User: The target is a HEAT repeat domain-containing protein from Maricaulis.

Target sequence: MTTKLEPLDIVSLAMECESLDDLTPVLEQAAASQDPWVINAGILAIGHAARRFKSFPLAMKQSLWSRVHDFPDHASNLRGTCLTAQDDIDHFKAKGI

Starting nanobody, numbered sequentially: EVQLVESGGGLVQAGESLRLSCAASGSISDYDVMGWYRQPPGKQREGVAAIDGRGNLLYAESVKGRFAISKANAKNTVYLQMNSLRPEDTAVYYCKVWSEGLSYWGQGTQVTVSS

Here is the predicted structure of the unmutated complex.
Amino acid sequence: MTTKLEPLDIVSLAMECESLDDLTPVLEQAAASQDPWVINAGILAIGHAARRFKSFPLAMKQSLWSRVHDFPDHASNLRGTCLTAQDDIDHFKAKGI
Amino acid sequence: EVQLVESGGGLVQAGESLRLSCAASGSISDYDVMGWYRQPPGKQREGVAAIDGRGNLLYAESVKGRFAISKANAKNTVYLQMNSLRPEDTAVYYCKVWSEGLSYWGQGTQVTVSS
Repeated sequence: MTTKLEPLDIVSLAMECESLDDLTPVLEQAAASQDPWVINAGILAIGHAARRFKSFPLAMKQSLWSRVHDFPDHASNLRGTCLTAQDDIDHFKAKGI
Repeated sequence: EVQLVESGGGLVQAGESLRLSCAASGSISDYDVMGWYRQPPGKQREGVAAIDGRGNLLYAESVKGRFAISKANAKNTVYLQMNSLRPEDTAVYYCKVWSEGLSYWGQGTQVTVSS
């Protein structure tokens, strides 16, 4: 158990959780963060959810993607990570729910 | 099933560098994540760095700018370059792989940083 939200723990949950319901609260917390690395991990988690569940929490994706413009282009490569996660959504034909 | 072997740990002085290696057996896909956790003495295991086969990177705040994770071209080996080491980096470092809802841990390699 971590004492605060860390990027690796977000991705670890996305890769290990049994359902999207487990992931949604952590993604909400990630989308509210001021740390671009936390937001980056949340965006990657959307891609992992898309791959694992063929679905993803649409409201959380929208919240995370909206944060990209809050940071300089070079901060934690957020735009590139969005492209990676969208590619997962497209490749695995995932549905927003 | 994935088995992991870490190497490269040791005793160094503050300010020095070490490079850890983790070799994985079995199939590793581009969607799998490989990385490092560490367990300092008397503390819980904490995440350090991770990388996937597409080059996406994650770092703990405490190691940003000092540690660099990378993968060998063969995809089954990851490295952790640890620069500007501090006594608080002393820990057993564990390799971890996340694959398809499961995770696999190595046995750990000790890193000790003396002041």

The structures and outcomes discussed here all come from computation, not from measurement.

Round 1 makes R54K/E100Q in the nanobody. What happens?

Reply: R54 in CDR2 forms a salt bridge with target D88, and E100 in CDR3 grazes target R51. The variant is predicted to bind worse. K54 pairs with target D87 and D88 but sits near the positive R51, while Q100 has no steady contact. Charge repulsion may offset the extra pairing.

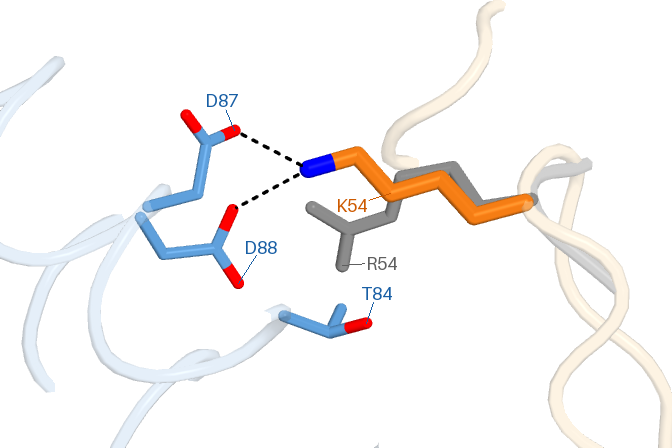
R54K beside target T84, D87 and D88, with the old side chain gray, the new one orange and target residues blue. The close-ups each come from a single predicted structure, whose polar contacts are dashed; only those that persist from model to model count as bonds in the text.

User: What does Y31E/W98I/E100Y do in round 2?

Reply: Y31 in CDR1 rests on target R51 and F92. W98 in CDR3 lies against target S12, M15 and E16, hydrogen-bonding to S12 and E16, and E100 skims R51. The calculation strongly disfavors this set. E31 pairs with R51 but leaves F92, and I98 keeps the packing without the hydrogen bonds. Y100 gains target M15, H48, R51 and R52, so the cost plausibly lies at 31 or 98.

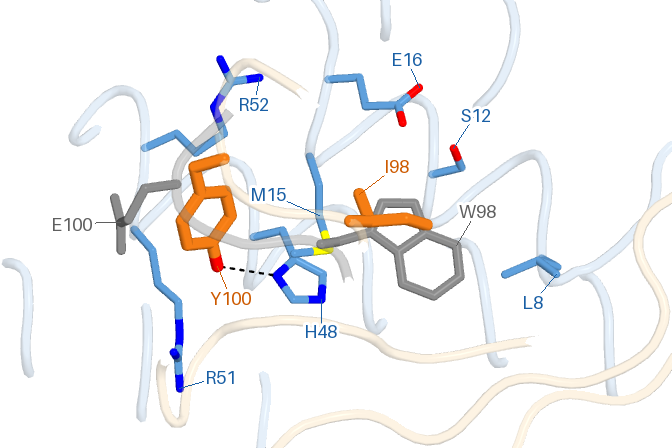
W98I and E100Y with target S12, M15, E16, H48, R51 and R52.

User: And R54Y/G101R/L102P in round 3?

Reply: R54 pairs with target D88, while in CDR3, G101 makes a backbone hydrogen bond to target M15 and L102 brushes it. A much weaker binder is expected, with no reliable pose. Tyrosine cannot form the salt bridge, and replacing glycine may strain the loop.

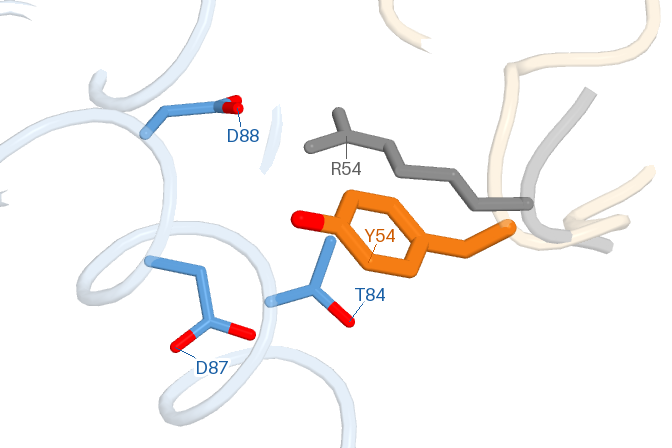
R54Y near target T84, D87 and D88.

User: Round 4 tries Y31H/L58F/S103T.

Reply: Y31 contacts target R51 and F92, L58 in CDR2 fills a hydrophobic patch of target L8, V11, A41 and L44, and S103 in CDR3 hydrogen-bonds to target E16. This variant is predicted to bind far worse. Its placement is uncertain, so contacts cannot identify the cause.

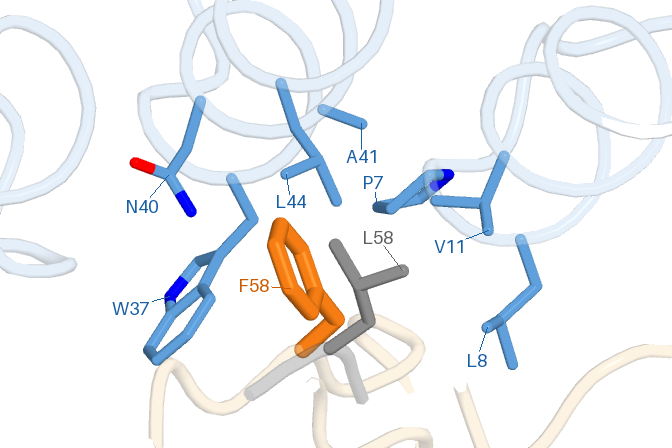
L58F among target P7, L8, V11, A41 and L44.

User: How does V33D/S103D fare in round 5?

Reply: V33 in CDR1 leans on target M15, and S103 bonds to target E16. The pair is predicted to be very harmful, and no dependable complex emerges. One aspartate would face a greasy methionine and the other a fellow acid, both likely poor matches.

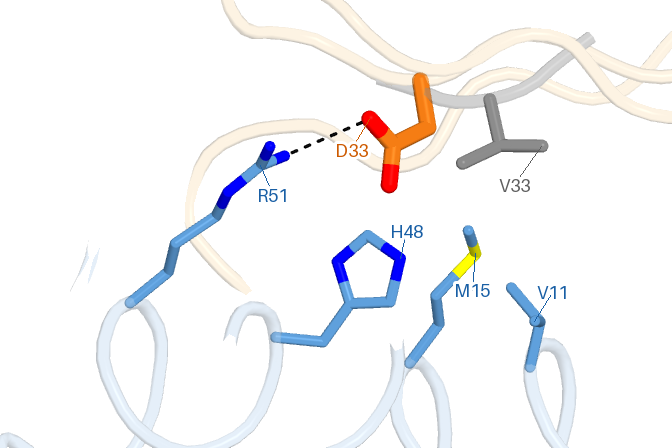
V33D near target V11, M15, H48 and R51.

User: What about L58R/G101S in round 6?

Reply: L58 occupies the target's L8 patch, and G101 bonds to the backbone of target M15. The calculation heavily disfavors the variant and cannot place it confidently. Burying a charge in that patch is probably costly, though losing the glycine may contribute.

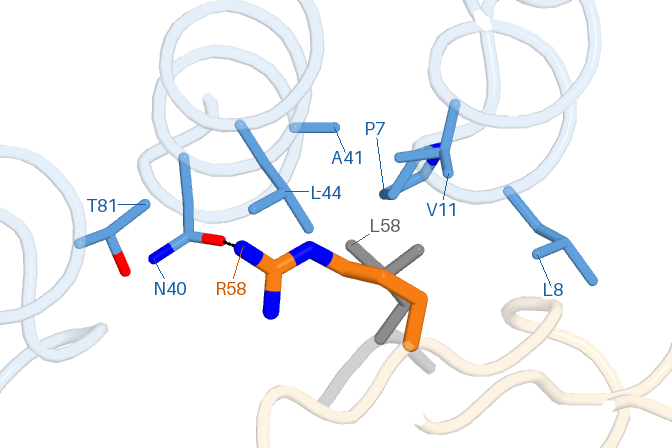
L58R facing target L8, V11, A41 and L44.

User: Round 7 is Y31I/Y59R.

Reply: Y31 lies on target R51 and F92, while Y59 in CDR2 only grazes target P7, L8 and W37. Binding is predicted to be much worse. I31 makes no steady contact, R59 just reaches W37, and nanobody D32 now meets target M15 and R51. CDR1 seems to sit differently, but either substitution could be responsible.

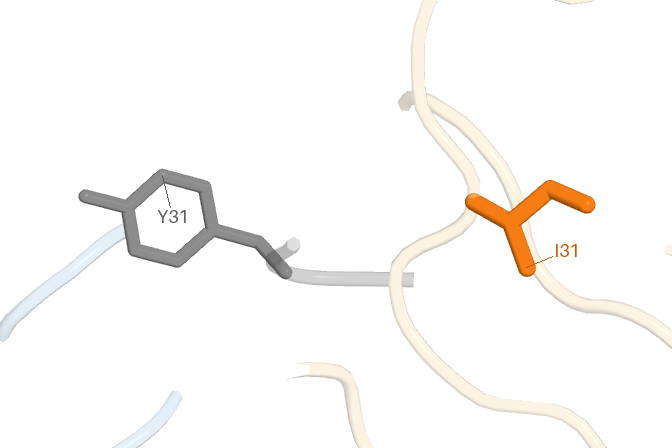
Y31I with the old binder overlaid on the new pose, and no target residue near enough to draw.

User: And Y31D/W98I in round 8?

Reply: Y31 covers target R51 and F92, and W98 packs and hydrogen-bonds around target S12, M15 and E16. This is expected to be a far weaker binder, without a trustworthy pose. As in round 2, an acid at 31 accompanies I98, so their effects remain entangled.

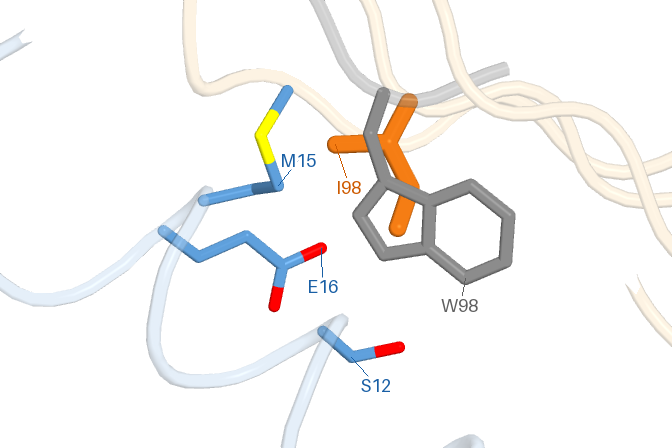
W98I against target S12, M15 and E16.

User: What comes of L58F/Y59K/K96T in round 9?

Reply: L58 sits in the hydrophobic patch, with Y59 at its rim. K96 in CDR3 hydrogen-bonds to target S12 and pairs with E16. The trio is predicted to be harmful. F58 retains target V11, A41 and L44 but not L8, K59 grazes P7, and T96 has no steady partner. W98 also loses its bond to S12. The missing polar contacts may outweigh a new salt bridge between nanobody E61 and target K4.

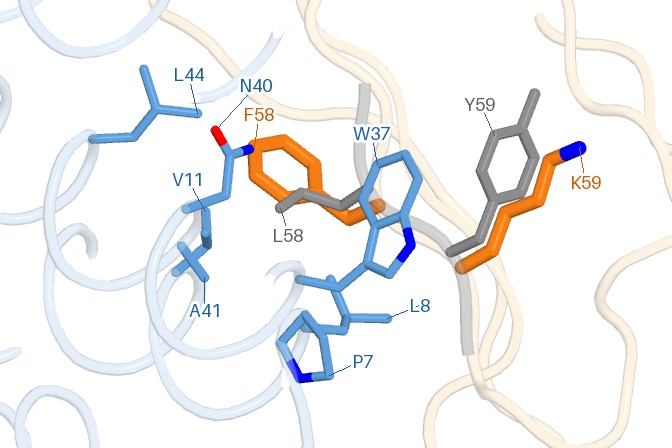
L58F and Y59K near target P7, L8, V11, W37 and L44.

User: Round 10 combines R54Y/G101S.

Reply: R54 holds target D88, and G101 bonds to the backbone of target M15. The variant is predicted to bind far worse, and its pose is unresolved. Losing the salt bridge or the glycine's flexibility could each explain this.

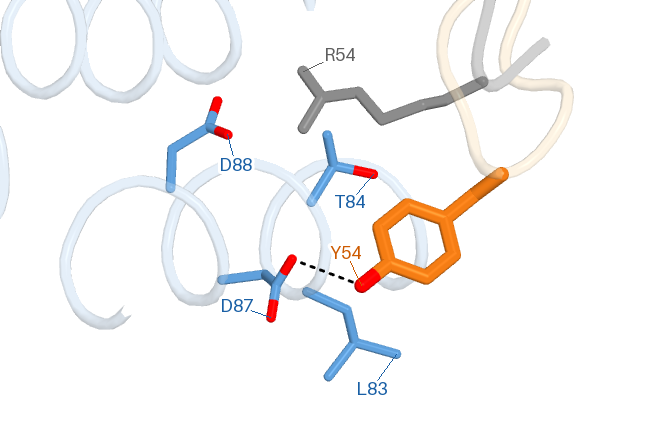
R54Y beside target L83, T84, D87 and D88.

User: What does W98G/G101R give in round 11?

Reply: W98 spans target S12, M15 and E16, and G101 meets the backbone of M15. The calculation strongly disfavors the pair and finds no convincing pose. Glycine at 98 leaves no side chain to pack, while arginine at 101 may distort the loop.

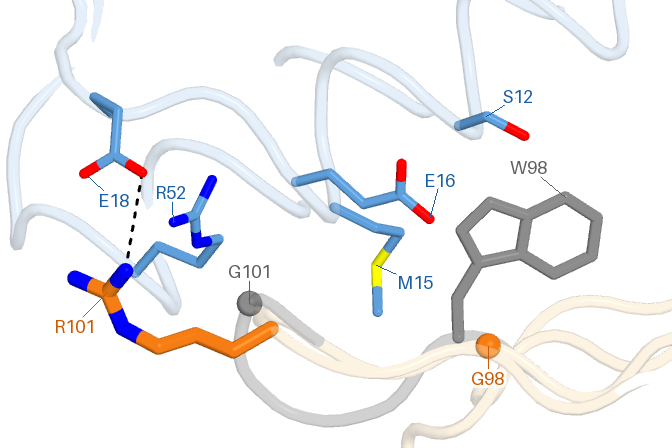
W98G and G101R with target S12, M15, E16, E18 and R52.

User: And Y31E/L58E/W98L in round 12?

Reply: These positions touch the target's R51 and F92, its L8 patch, and its S12 to E16 stretch, respectively. A much weaker binder is expected, with no reliable placement. As in round 6, a charge in the hydrophobic patch is one likely cause.

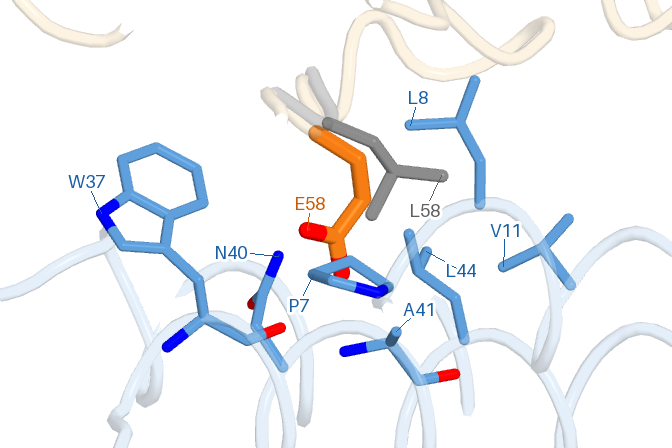
L58E, with the variant overlaid on the earlier pose, near target L8, V11, A41 and L44.

User: Round 13 makes Y31T/L58M.

Reply: Y31 rests on target R51 and F92, and L58 on target L8, V11, A41 and L44. Together the substitutions are predicted to be very harmful. T31 hardly reaches R51, and M58 keeps only V11 and L44. R54 gains a salt bridge to target D87, which apparently cannot compensate for thinner packing at both sites.

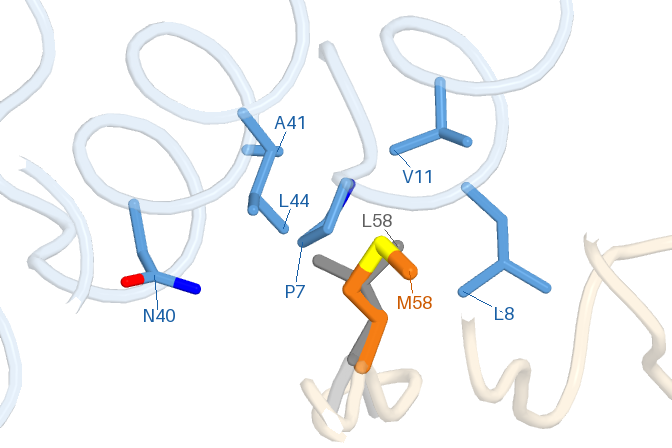
L58M among target L8, V11, A41 and L44.

User: How about L57V/Y59W/E100L in round 14?

Reply: All three make glancing contacts: L57 in CDR2 with target W37 and N40, Y59 with P7, L8 and W37, and E100 with R51. The set is predicted to be harmless but no help, so the starting design remains the incumbent. The replacements touch just as lightly, which probably explains the tie.

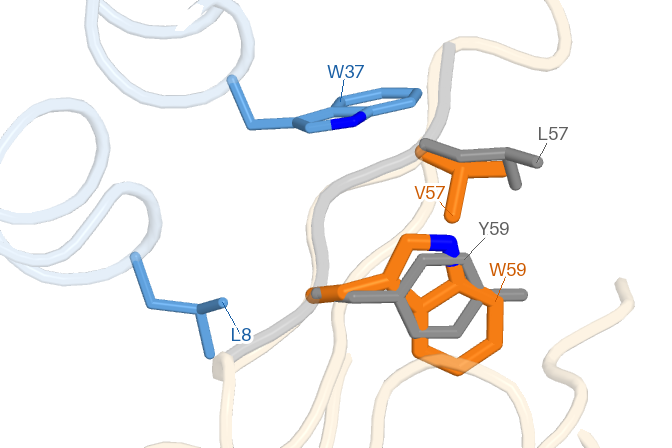
Y59W and L57V near target L8 and W37.

User: Round 15 tries Y31D/W98I/L102P.

Reply: Y31 contacts target R51 and F92, W98 covers target S12, M15 and E16, and L102 brushes M15. The variant is predicted to bind worse. D31 pairs with R51, I98 keeps the packing, P102 has no steady contact, and K96 loses its bond to S12. Still, adding only L102P to the round 8 pair softens the loss and restores a pose, perhaps by stiffening CDR3.

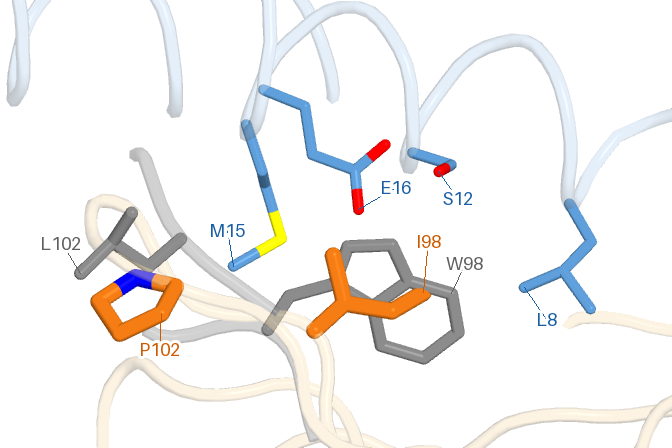
W98I and L102P with target L8, S12, M15 and E16.

User: What happens with W98I/S99T in round 16?

Reply: W98 packs on target S12, M15 and E16 with hydrogen bonds to S12 and E16, and neighboring S99 skims M15. The calculation favors this pair, which becomes the incumbent. I98 packs on S12 and M15, and T99 grazes M15 and E16. E100 now forms salt bridges with target R51 and R52, and L57 makes a backbone hydrogen bond to target N40, although V33 leaves M15 and K96 loses its salt bridge. The smaller residue may let CDR3 settle differently. In hindsight, the acid at 31 is the likelier problem in rounds 2, 8 and 15.

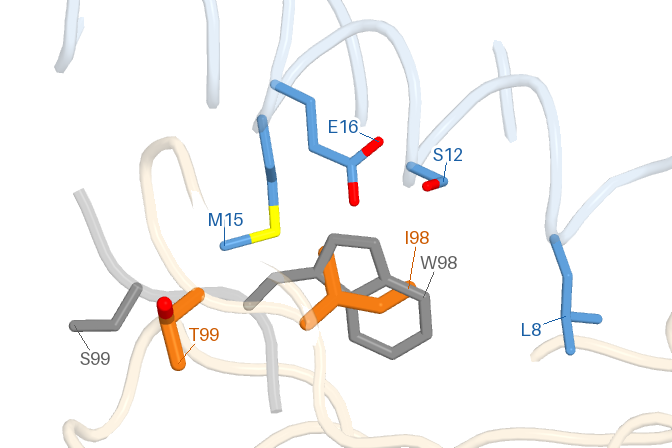
W98I and S99T near target L8, S12, M15 and E16.

User: Round 17 adds L58F/E100Y/L102P to that incumbent.

Reply: L58 fills the hydrophobic patch, E100 pairs with target R51 and R52, and L102 grazes target E16. The result is expected to be a stronger binder, and all three are carried forward. F58 packs on target P7, L8, V11 and L44. Y100 lies against target M15, H48, R51 and R52 and hydrogen-bonds to H48, while P102 has no steady contact.

V33 regains M15, K96 regains E16, and nanobody E61 makes a backbone hydrogen bond to target E6. Lost are Y31's contact with F92 and the bonds from Y37 and L57 to target D9 and N40. The tyrosine's broad packing may outweigh the salt bridges it replaces, but no substitution is isolated.

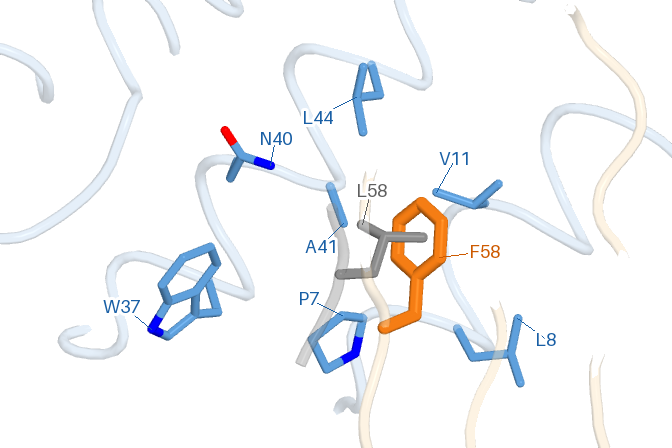
L58F against target P7, L8, V11 and L44.

User: And Y31H/T99E/Y100L in round 18?

Reply: Y31 now packs only on target R51, T99 brushes target M15, and Y100 spans M15, H48, R51 and R52. The variant is predicted to bind far worse, with no credible pose. Leucine lacks the ring and the hydroxyl that can bond to H48, and E99 may repel target E16. H31 could also contribute.

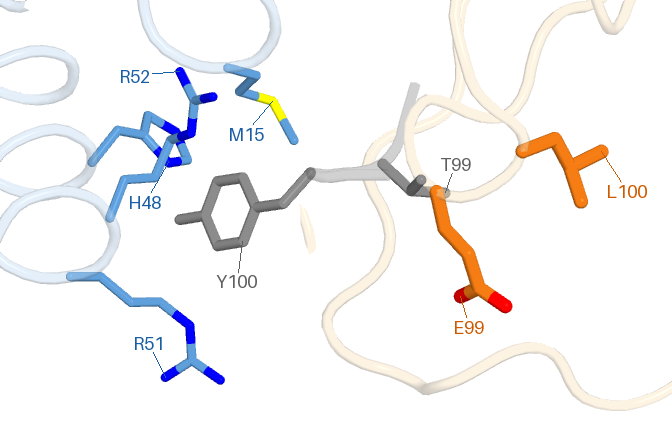
Y100L and T99E, with the variant overlaid on the earlier pose, near target M15, H48, R51 and R52.

User: What does Y31I/T99S do in round 19?

Reply: Y31 leans on target R51, and T99 lightly touches target M15. The pair is predicted to be helpful and becomes the incumbent. I31 still packs on R51, and the restored S99 grazes M15 and E16. Such similar contacts do not explain the gain. Y31I was also in the disfavored round 7, so its partners and background seem to matter.

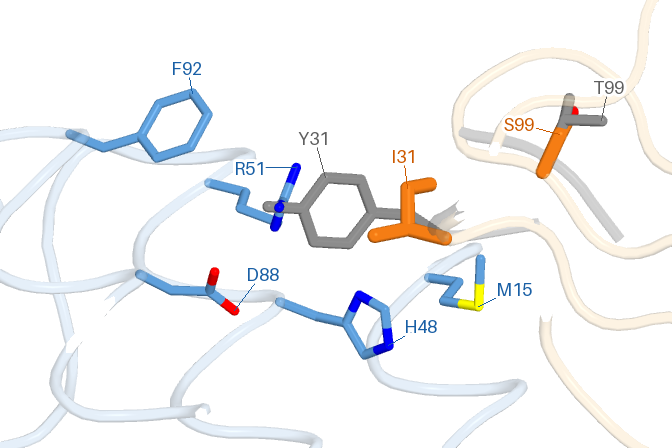
Y31I and T99S with target M15, H48, R51, D88 and F92.

User: Which design is best overall?

Reply: The round 19 design, carrying Y31I/L58F/W98I/E100Y/L102P, is predicted to bind far better than the start, with a confidently modelled interface.

Final sequence: EVQLVESGGGLVQAGESLRLSCAASGSISDIDVMGWYRQPPGKQREGVAAIDGRGNLFYAESVKGRFAISKANAKNTVYLQMNSLRPEDTAVYYCKVISYGPSYWGQGTQVTVSS

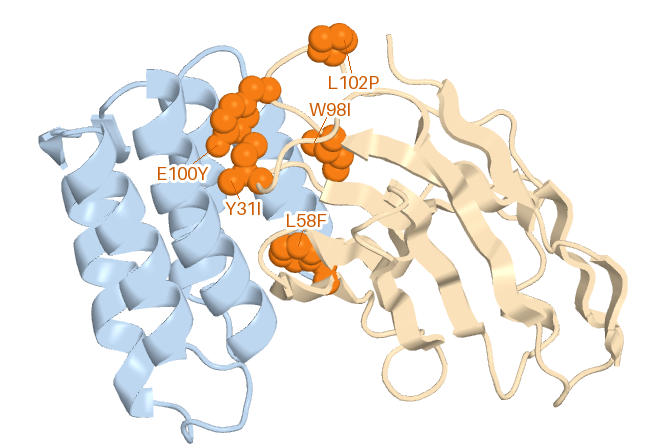
The final complex, with the target pale blue, the nanobody pale orange and side chains that differ from the start as orange spheres.

User: What does this target want from a binder?

Reply: The predictions favor hydrophobic packing at two sites. At the target's L8, V11 and L44 patch, nanobody position 58 suits leucine or phenylalanine, supported by Y37, A50 and N56. Around target M15, they favor V33, a compact hydrophobic I98, and a tyrosine at 100 that extends to H48, R51 and R52. Position 31 does best with isoleucine or tyrosine against R51.

Polar contacts frame these sites: R54 pairs with target D88, and K96 and S103 engage target E16. Every variant that replaces one of these, or G101, is disfavored, while proline at 102 and modest changes at 57 and 59 can be accommodated.

The calculations argue against charges at 58, acids at 31, 33, 99 or 103, and removing the side chain at 98. Because substitutions always come in groups, these preferences are inferences from combinations.